The starting design is an antibody Fv that sits against a largely helical, arginine-rich face of DNA polymerase III subunit delta from Pseudomonas. Every structure and change in binding described here is a computed prediction, with no measurement behind it.

Target sequence: MNQHDQAAGLRQWAQQRVAQPTLMLFGSAKEAALAEQTLERWHRQGQRWVGDPACWQVRAVDNYRSDLPERWGVWIDSDLDAFRRTFTTLRRLREQGGPVQVLALHAGFAQQGLLNNLREAVQRYLGVRLLLITETHT

Starting design: VH: QVELVQSGAEVKKPGESLKISCKGSGYTFTRGYIGWVRQAPGKGLEWMGEIYPGNSNTRYSPSFQGQVTISADKSISTAYLQWSSLKASDTAMYYCARLKRSGAEYDYWGQGTLVTVSS VL: DIALTQPASVSGSPGQSITISCTGTSSDIIELEMVSWYQQHPGKAPKLMIYEVSKRPSGVSNRFSGSKSGNTASLTISGLQAEDEADYYCSSIDLSKASLVFGGGTKLTVL

Numbering is sequential along each chain. Antibody residues are labelled heavy or light, and all others belong to the target.

Heavy Tyr33 and heavy Glu50 lie against target Arg124, the glutamate forming a salt bridge. In CDR-H3, heavy Gly103 makes backbone hydrogen bonds to Arg124 and Tyr125, and heavy Ala104 rests on Tyr125. Light Glu31, light Glu33 and light Glu52 pair with Arg84, Arg91 and Arg94, respectively, while light Ile93 and light Leu95 meet the ring of Phe87. Each candidate is made from the best design so far, called the working design, and compared with it.

The first candidate carries heavy Asn55Ala, at a CDR-H2 position with no lasting target contact. The mutation is predicted to be tolerated, with essentially no change, and is not kept. Alanine finds no steady partner either, which probably explains the indifference.

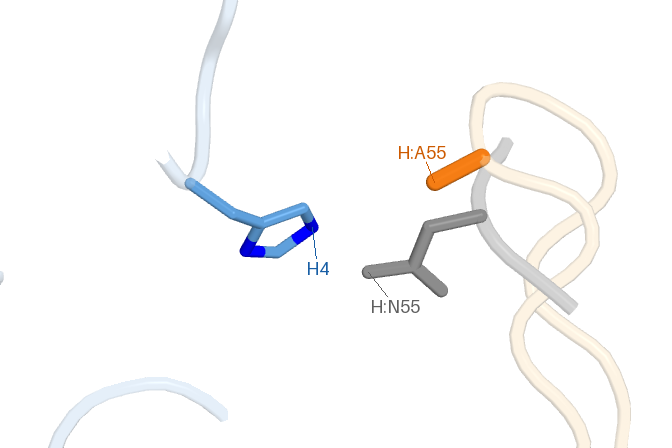
Heavy Asn55Ala is shown with the old side chain in gray, the new one in orange and target His4 in blue. Throughout, dashed lines are the polar contacts of just the one model drawn; a bond that most other predictions lack is treated as absent in the text.

Heavy Asn55Thr is next paired with light Leu95Tyr, which replaces a leucine lying on Arg84 and Phe87. The pair is predicted to be severely damaging. No reliable bound arrangement emerges. Since heavy position 55 accepted alanine, suspicion falls on the bulky tyrosine, though its effect is not isolated.

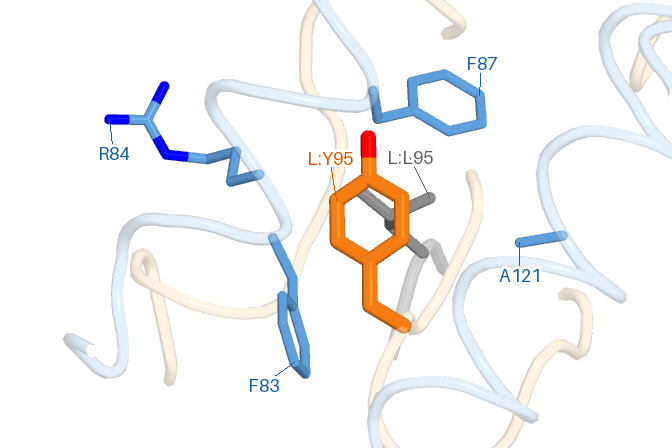
Light Leu95Tyr appears with target Phe83, Arg84, Phe87 and Ala121.

Light Leu100Met changes a residue that only grazes Arg124 and Tyr125. Predicted to be neutral, it leaves the working design in place. Methionine stays just as peripheral, and the loss of some packing elsewhere, including heavy Glu50 against Arg124, has no apparent cost.

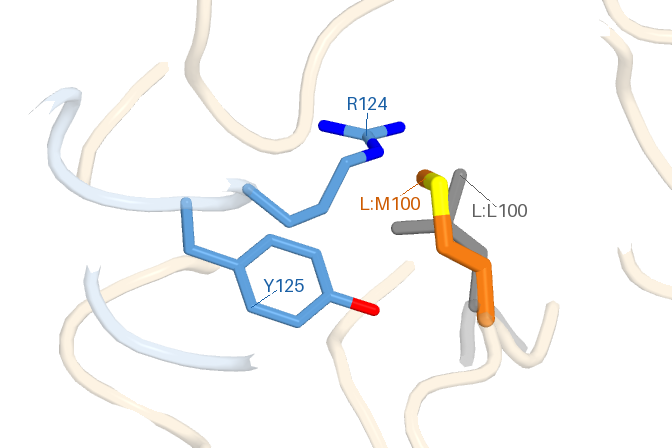
Light Leu100Met is drawn with target Arg124 and Tyr125.

Heavy Tyr33Trp, heavy Ser102Gly and light Ile93Leu come together. The tyrosine lies against Arg124, the serine skims the stretch from Gln123 to Gly127, and the isoleucine contacts Phe87 and Tyr125. This combination is predicted to be very damaging. The complex cannot be modelled with confidence, so a larger ring, a looser loop and altered branching all remain possible causes.

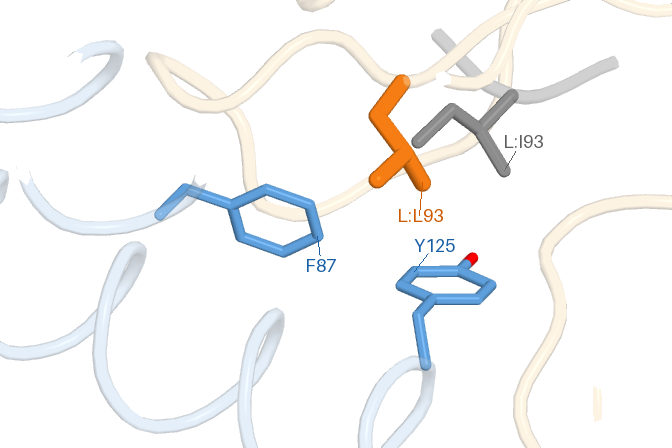
Light Ile93Leu is shown with target Phe87 and Tyr125.

Heavy Ser102Ile alone replaces that same loosely engaged serine. It is predicted to be advantageous and enters the working design. Isoleucine settles against Leu126, and the light chain gains packing on Phe83 and Phe87. Covering nonpolar surface plausibly outweighs the loss of some backbone hydrogen bonds and of the salt bridge from light Glu31 to Arg84.

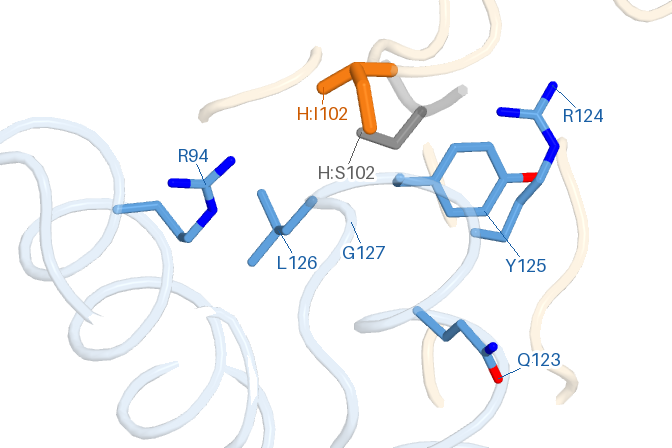
Heavy Ser102Ile appears with target Arg94 and Gln123 through Gly127.

The next candidate combines heavy Leu99Arg, where leucine just reaches Arg124, with light Ile30Lys, at a residue that has a backbone hydrogen bond with Arg84. Together they are predicted to be advantageous, and both are carried forward. The arginine lies on Tyr125 and hydrogen-bonds to the backbone of Arg124, despite their like charges, while the lysine rests against Asp81. Heavy Asn57 and heavy Arg59 gain hydrogen bonds to Arg124 and Asn117, respectively. The wider polar network may help, but neither mutation can be credited alone.

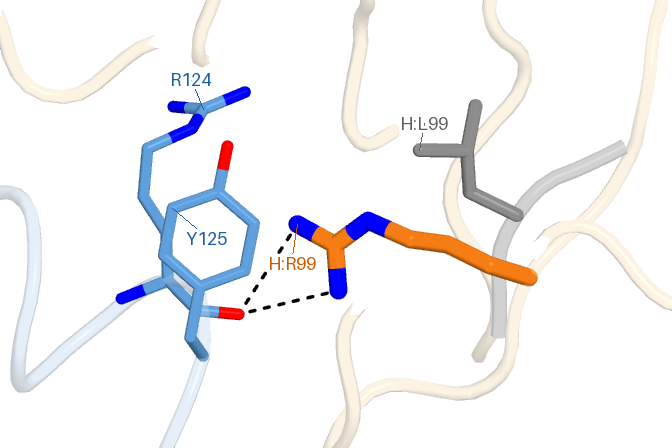
Heavy Leu99Arg is drawn with target Arg124 and Tyr125.

Heavy Arg59Glu replaces the arginine that bonds to Asn117 and leans on Arg124, while light Lys30Arg and light Glu31Asp alter the partners of Asp81 and Arg84. The set is predicted to be damaging. Both light positions keep their contacts. The new glutamate forms a salt bridge with Arg124, but gives up Asn117 and sits near the negative Glu120, which may cost more than the bridge returns.

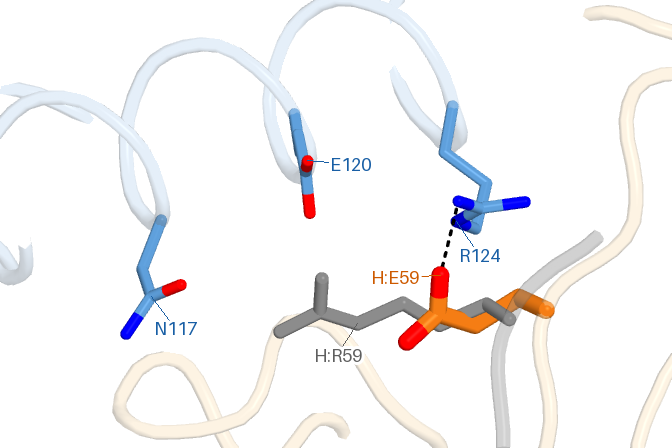
Heavy Arg59Glu is shown with target Asn117, Glu120 and Arg124.

Heavy Tyr33Ile and light Met34Val exchange a ring that contacts Arg124 and a methionine that spans Phe87 and Leu126. The result is predicted to be damaging. Isoleucine holds no steady contact, and valine only brushes Phe87 and Arg91. Both branched side chains seem too short to reach the target well.

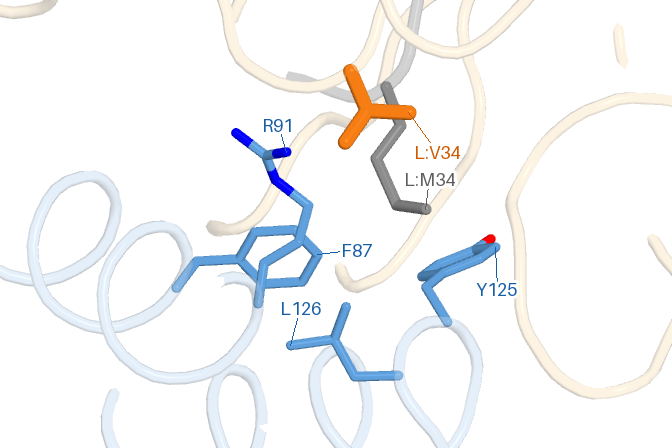
Light Met34Val appears with target Phe87, Arg91, Tyr125 and Leu126.

Heavy Ala104Arg puts a long, charged side chain where a methyl group meets Tyr125. On its own, it is predicted to be severely damaging. Arginine still touches Tyr125, so the contacts do not explain the drop. The site may have little room for bulk or a poor environment for charge.

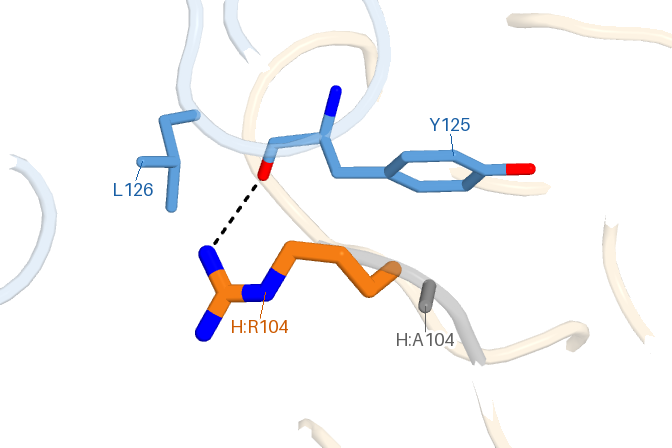
Heavy Ala104Arg is drawn with target Tyr125 and Leu126.

Another candidate joins heavy Tyr33Phe, heavy Arg99Gly and heavy Ile102Val, at residues that between them contact Arg124, Tyr125 and Leu126. It is predicted to be tolerated, without gain, and is set aside. Phenylalanine keeps Arg124 and valine covers Leu126 and Gly127, whereas glycine has no stable contact. Heavy Arg99 thus looks dispensable in this setting, perhaps because heavy Arg59 and heavy Lys100 form new hydrogen bonds to Tyr125 and Arg124.

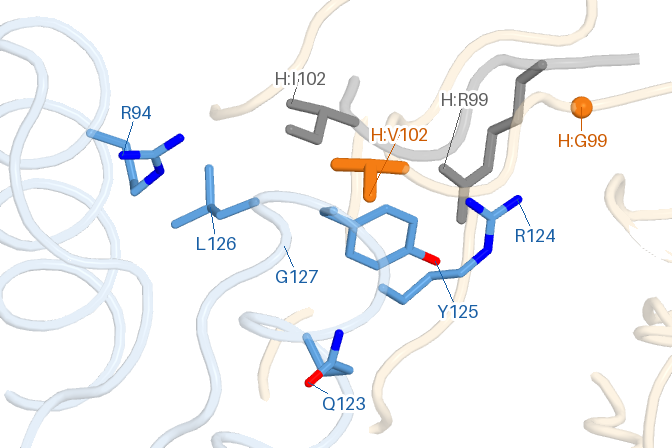
Heavy Ile102Val and heavy Arg99Gly are shown with target Arg94 and Gln123 through Gly127.

Light Met34Leu, light Ser96Thr and light Ser99Met follow. The methionine touches Phe87 and Leu126, the first serine has a backbone hydrogen bond with Asn117, and the second hardly reaches Tyr125. The trio is predicted to be advantageous and joins the working design. Leucine now lies on Phe87 and Arg91, the other two positions keep their roles, and light Lys30 adds a backbone hydrogen bond with Asp81. A better fit around Phe87 is plausible, although the contributions cannot be separated.

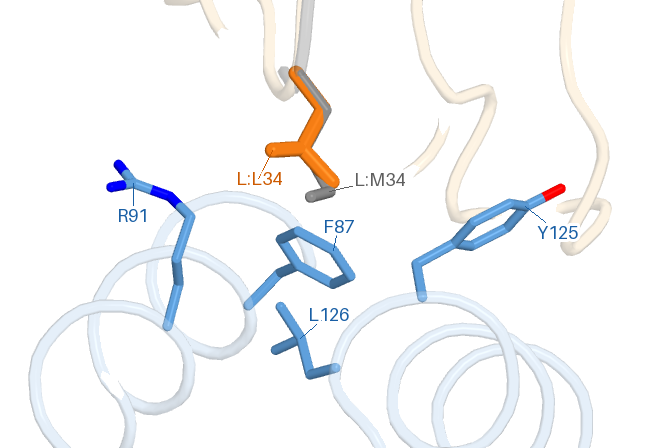
Light Met34Leu appears with target Phe87, Arg91, Tyr125 and Leu126.

Light Glu33Leu and light Leu95His change two residues that both lie against Arg84 and Phe87; the glutamate also hydrogen-bonds to Thr88 and pairs with Arg91. This candidate is predicted to be strongly damaging. The new leucine contacts Phe83 and Phe87 without those polar bonds, and histidine contacts only Phe83. Either the lost bonds or the displaced packing could be responsible.

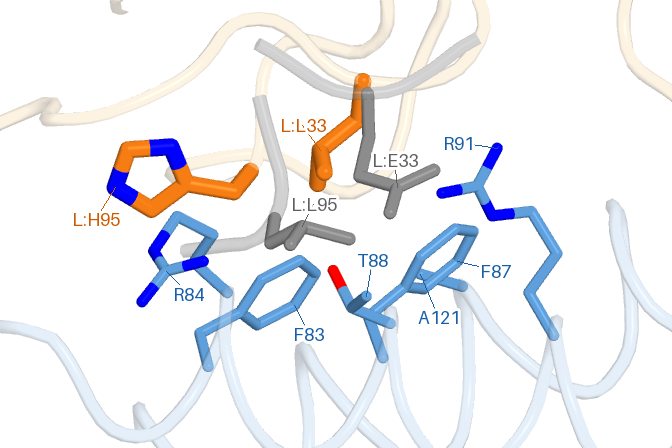
Light Glu33Leu and light Leu95His are drawn with target Phe83, Arg84, Phe87, Thr88 and Arg91.

Heavy Ala104Ser returns to the alanine resting on Tyr125. Predicted binding is essentially unchanged, so alanine stays. Serine makes the same contact, and the contrast with arginine suggests that this position suits a small, uncharged residue.

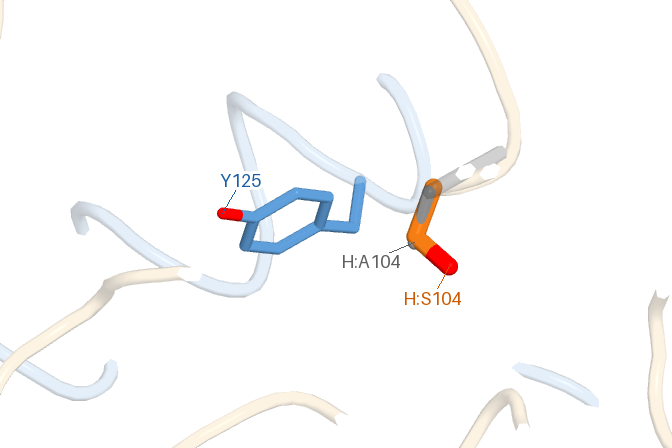
Heavy Ala104Ser is shown with target Tyr125.

Heavy Arg99Met replaces a partner of Arg124 and Tyr125, and light Leu95Gln a partner of Arg84 and Phe87. In combination they are predicted to be highly damaging. Methionine only skims Arg124, and the hydrogen bonds from heavy Asn57 and heavy Arg59 disappear. Glutamine keeps the leucine's neighbours, but a polar amide may be a poor match for Phe87. With glycine accepted earlier at heavy position 99, the glutamine is the likelier culprit, though this is unproven.

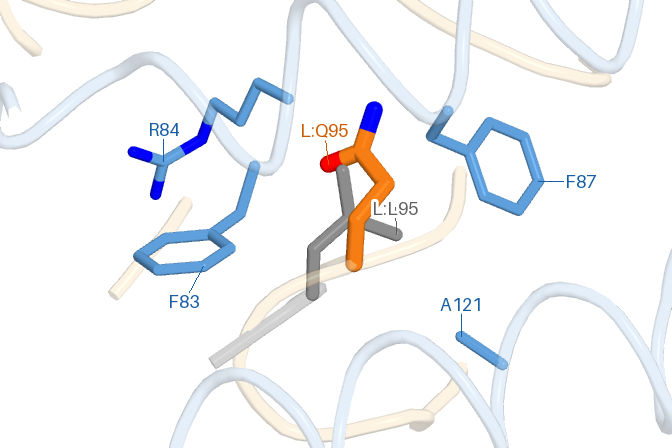
Light Leu95Gln appears with target Phe83, Arg84, Phe87 and Ala121.

Light Glu33Val and light Thr96Ile alter the glutamate bonded to Thr88 and Arg91 and the threonine bonded to Asn117. The pair is predicted to be tolerated, but offers no advantage and is not adopted. Valine retains only Phe87. Isoleucine keeps the backbone bond and adds packing on Leu80 and Phe83, while light Glu52 takes over the pairing with Arg91. These gains may offset what the glutamate supplied.

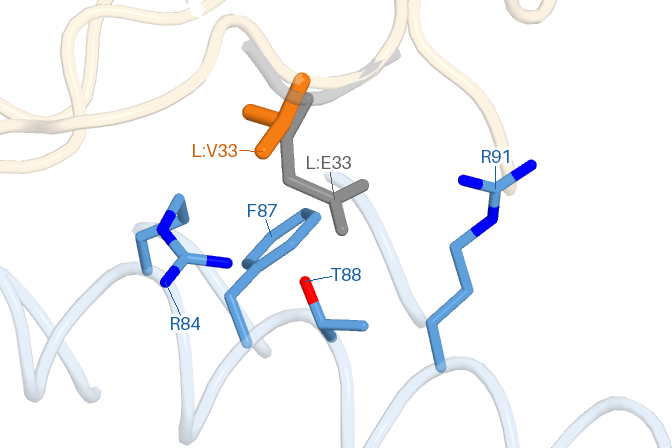
Light Glu33Val is drawn with target Arg84, Phe87, Thr88 and Arg91.

Heavy Arg59Glu is now combined with light Glu33Gln and light Thr96Ser, changing two partners of Asn117 and the salt-bridge partner of Arg91. The effect is predicted to be severely damaging. Heavy Glu59 again pairs with Arg124 close to Glu120. Glutamine hydrogen-bonds to Thr88 and Arg91 without a salt bridge, and serine keeps its backbone bond. Both candidates containing heavy Glu59 fare poorly, which suggests repulsion from Glu120 without isolating it.

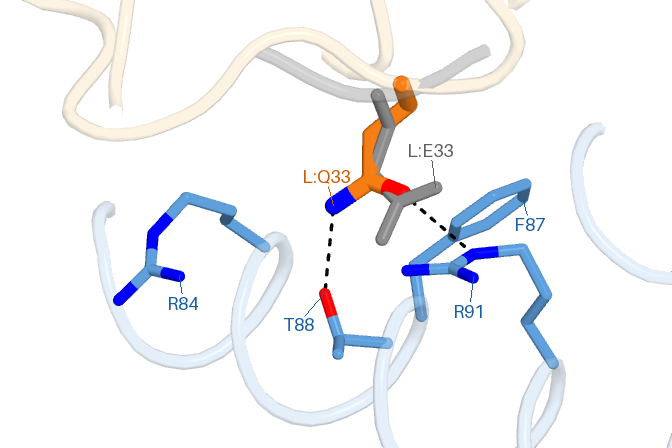
Light Glu33Gln is shown with target Arg84, Phe87, Thr88 and Arg91.

Heavy Arg59Tyr, heavy Arg99Phe and light Leu34Tyr put aromatic rings in place of the arginines bonded to Asn117 and Arg124 and the leucine on Phe87 and Arg91. The candidate is predicted to be very damaging. All three rings find packing, with light Tyr34 extending to Tyr125 and Leu126, yet the hydrogen bonds of both arginines and heavy Asn57 are gone. Added bulk apparently cannot replace that polar network.

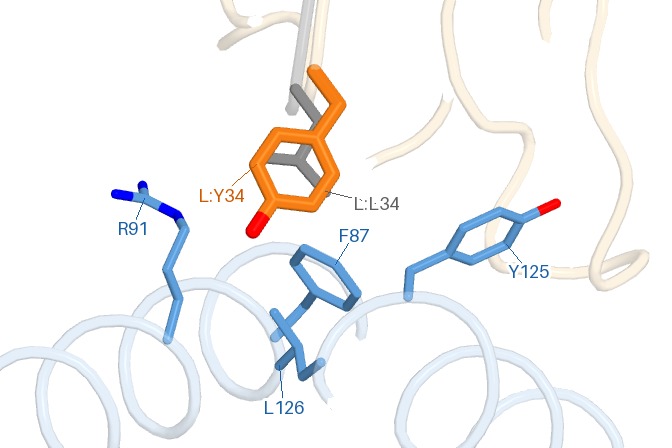
Light Leu34Tyr appears with target Phe87, Arg91, Tyr125 and Leu126.

The best design overall carries heavy Leu99Arg and heavy Ser102Ile, together with light Ile30Lys, light Met34Leu, light Ser96Thr and light Ser99Met. It is predicted to bind far better than the start, and its interface is modelled with confidence.

Final design: VH: QVELVQSGAEVKKPGESLKISCKGSGYTFTRGYIGWVRQAPGKGLEWMGEIYPGNSNTRYSPSFQGQVTISADKSISTAYLQWSSLKASDTAMYYCARRKRIGAEYDYWGQGTLVTVSS VL: DIALTQPASVSGSPGQSITISCTGTSSDIKELELVSWYQQHPGKAPKLMIYEVSKRPSGVSNRFSGSKSGNTASLTISGLQAEDEADYYCSSIDLTKAMLVFGGGTKLTVL

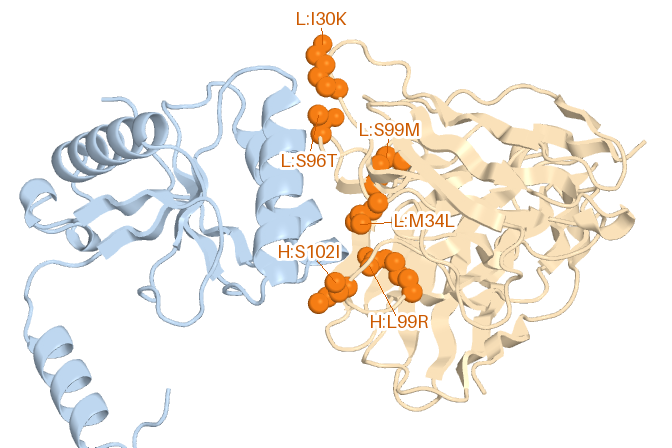
The final complex shows the target in pale blue and the antibody in pale orange, with side chains that differ from the start as orange spheres.

The predictions favor a binder that grips two patches. Around target Arg124, Tyr125 and Leu126, they favor an aromatic ring of tyrosine or phenylalanine size at heavy position 33, a branched nonpolar residue at heavy 102 and a small one at heavy 104. Heavy Glu50 supplies the salt bridge, supported by hydrogen bonds from heavy Asn57, heavy Arg59 and the backbone of heavy Gly103. Heavy Arg99 fits here but appears replaceable in some combinations.

Around target Arg84, Phe87 and Arg91, they favor leucine at light positions 34 and 95, bordered by charged partners: light Lys30 for Asp81, light Glu31 for Arg84 and light Glu33 for Arg91. That last pairing seems negotiable when other contacts compensate.

The clearest thing to avoid is arginine at heavy position 104. On the weaker evidence of combined mutations, the predictions also disfavor glutamate at heavy 59, polar or aromatic replacements at light 95, and valine or tyrosine at light 34. Across this surface, they reward side chains matched in size and local charge more reliably than an extra salt bridge or a larger ring.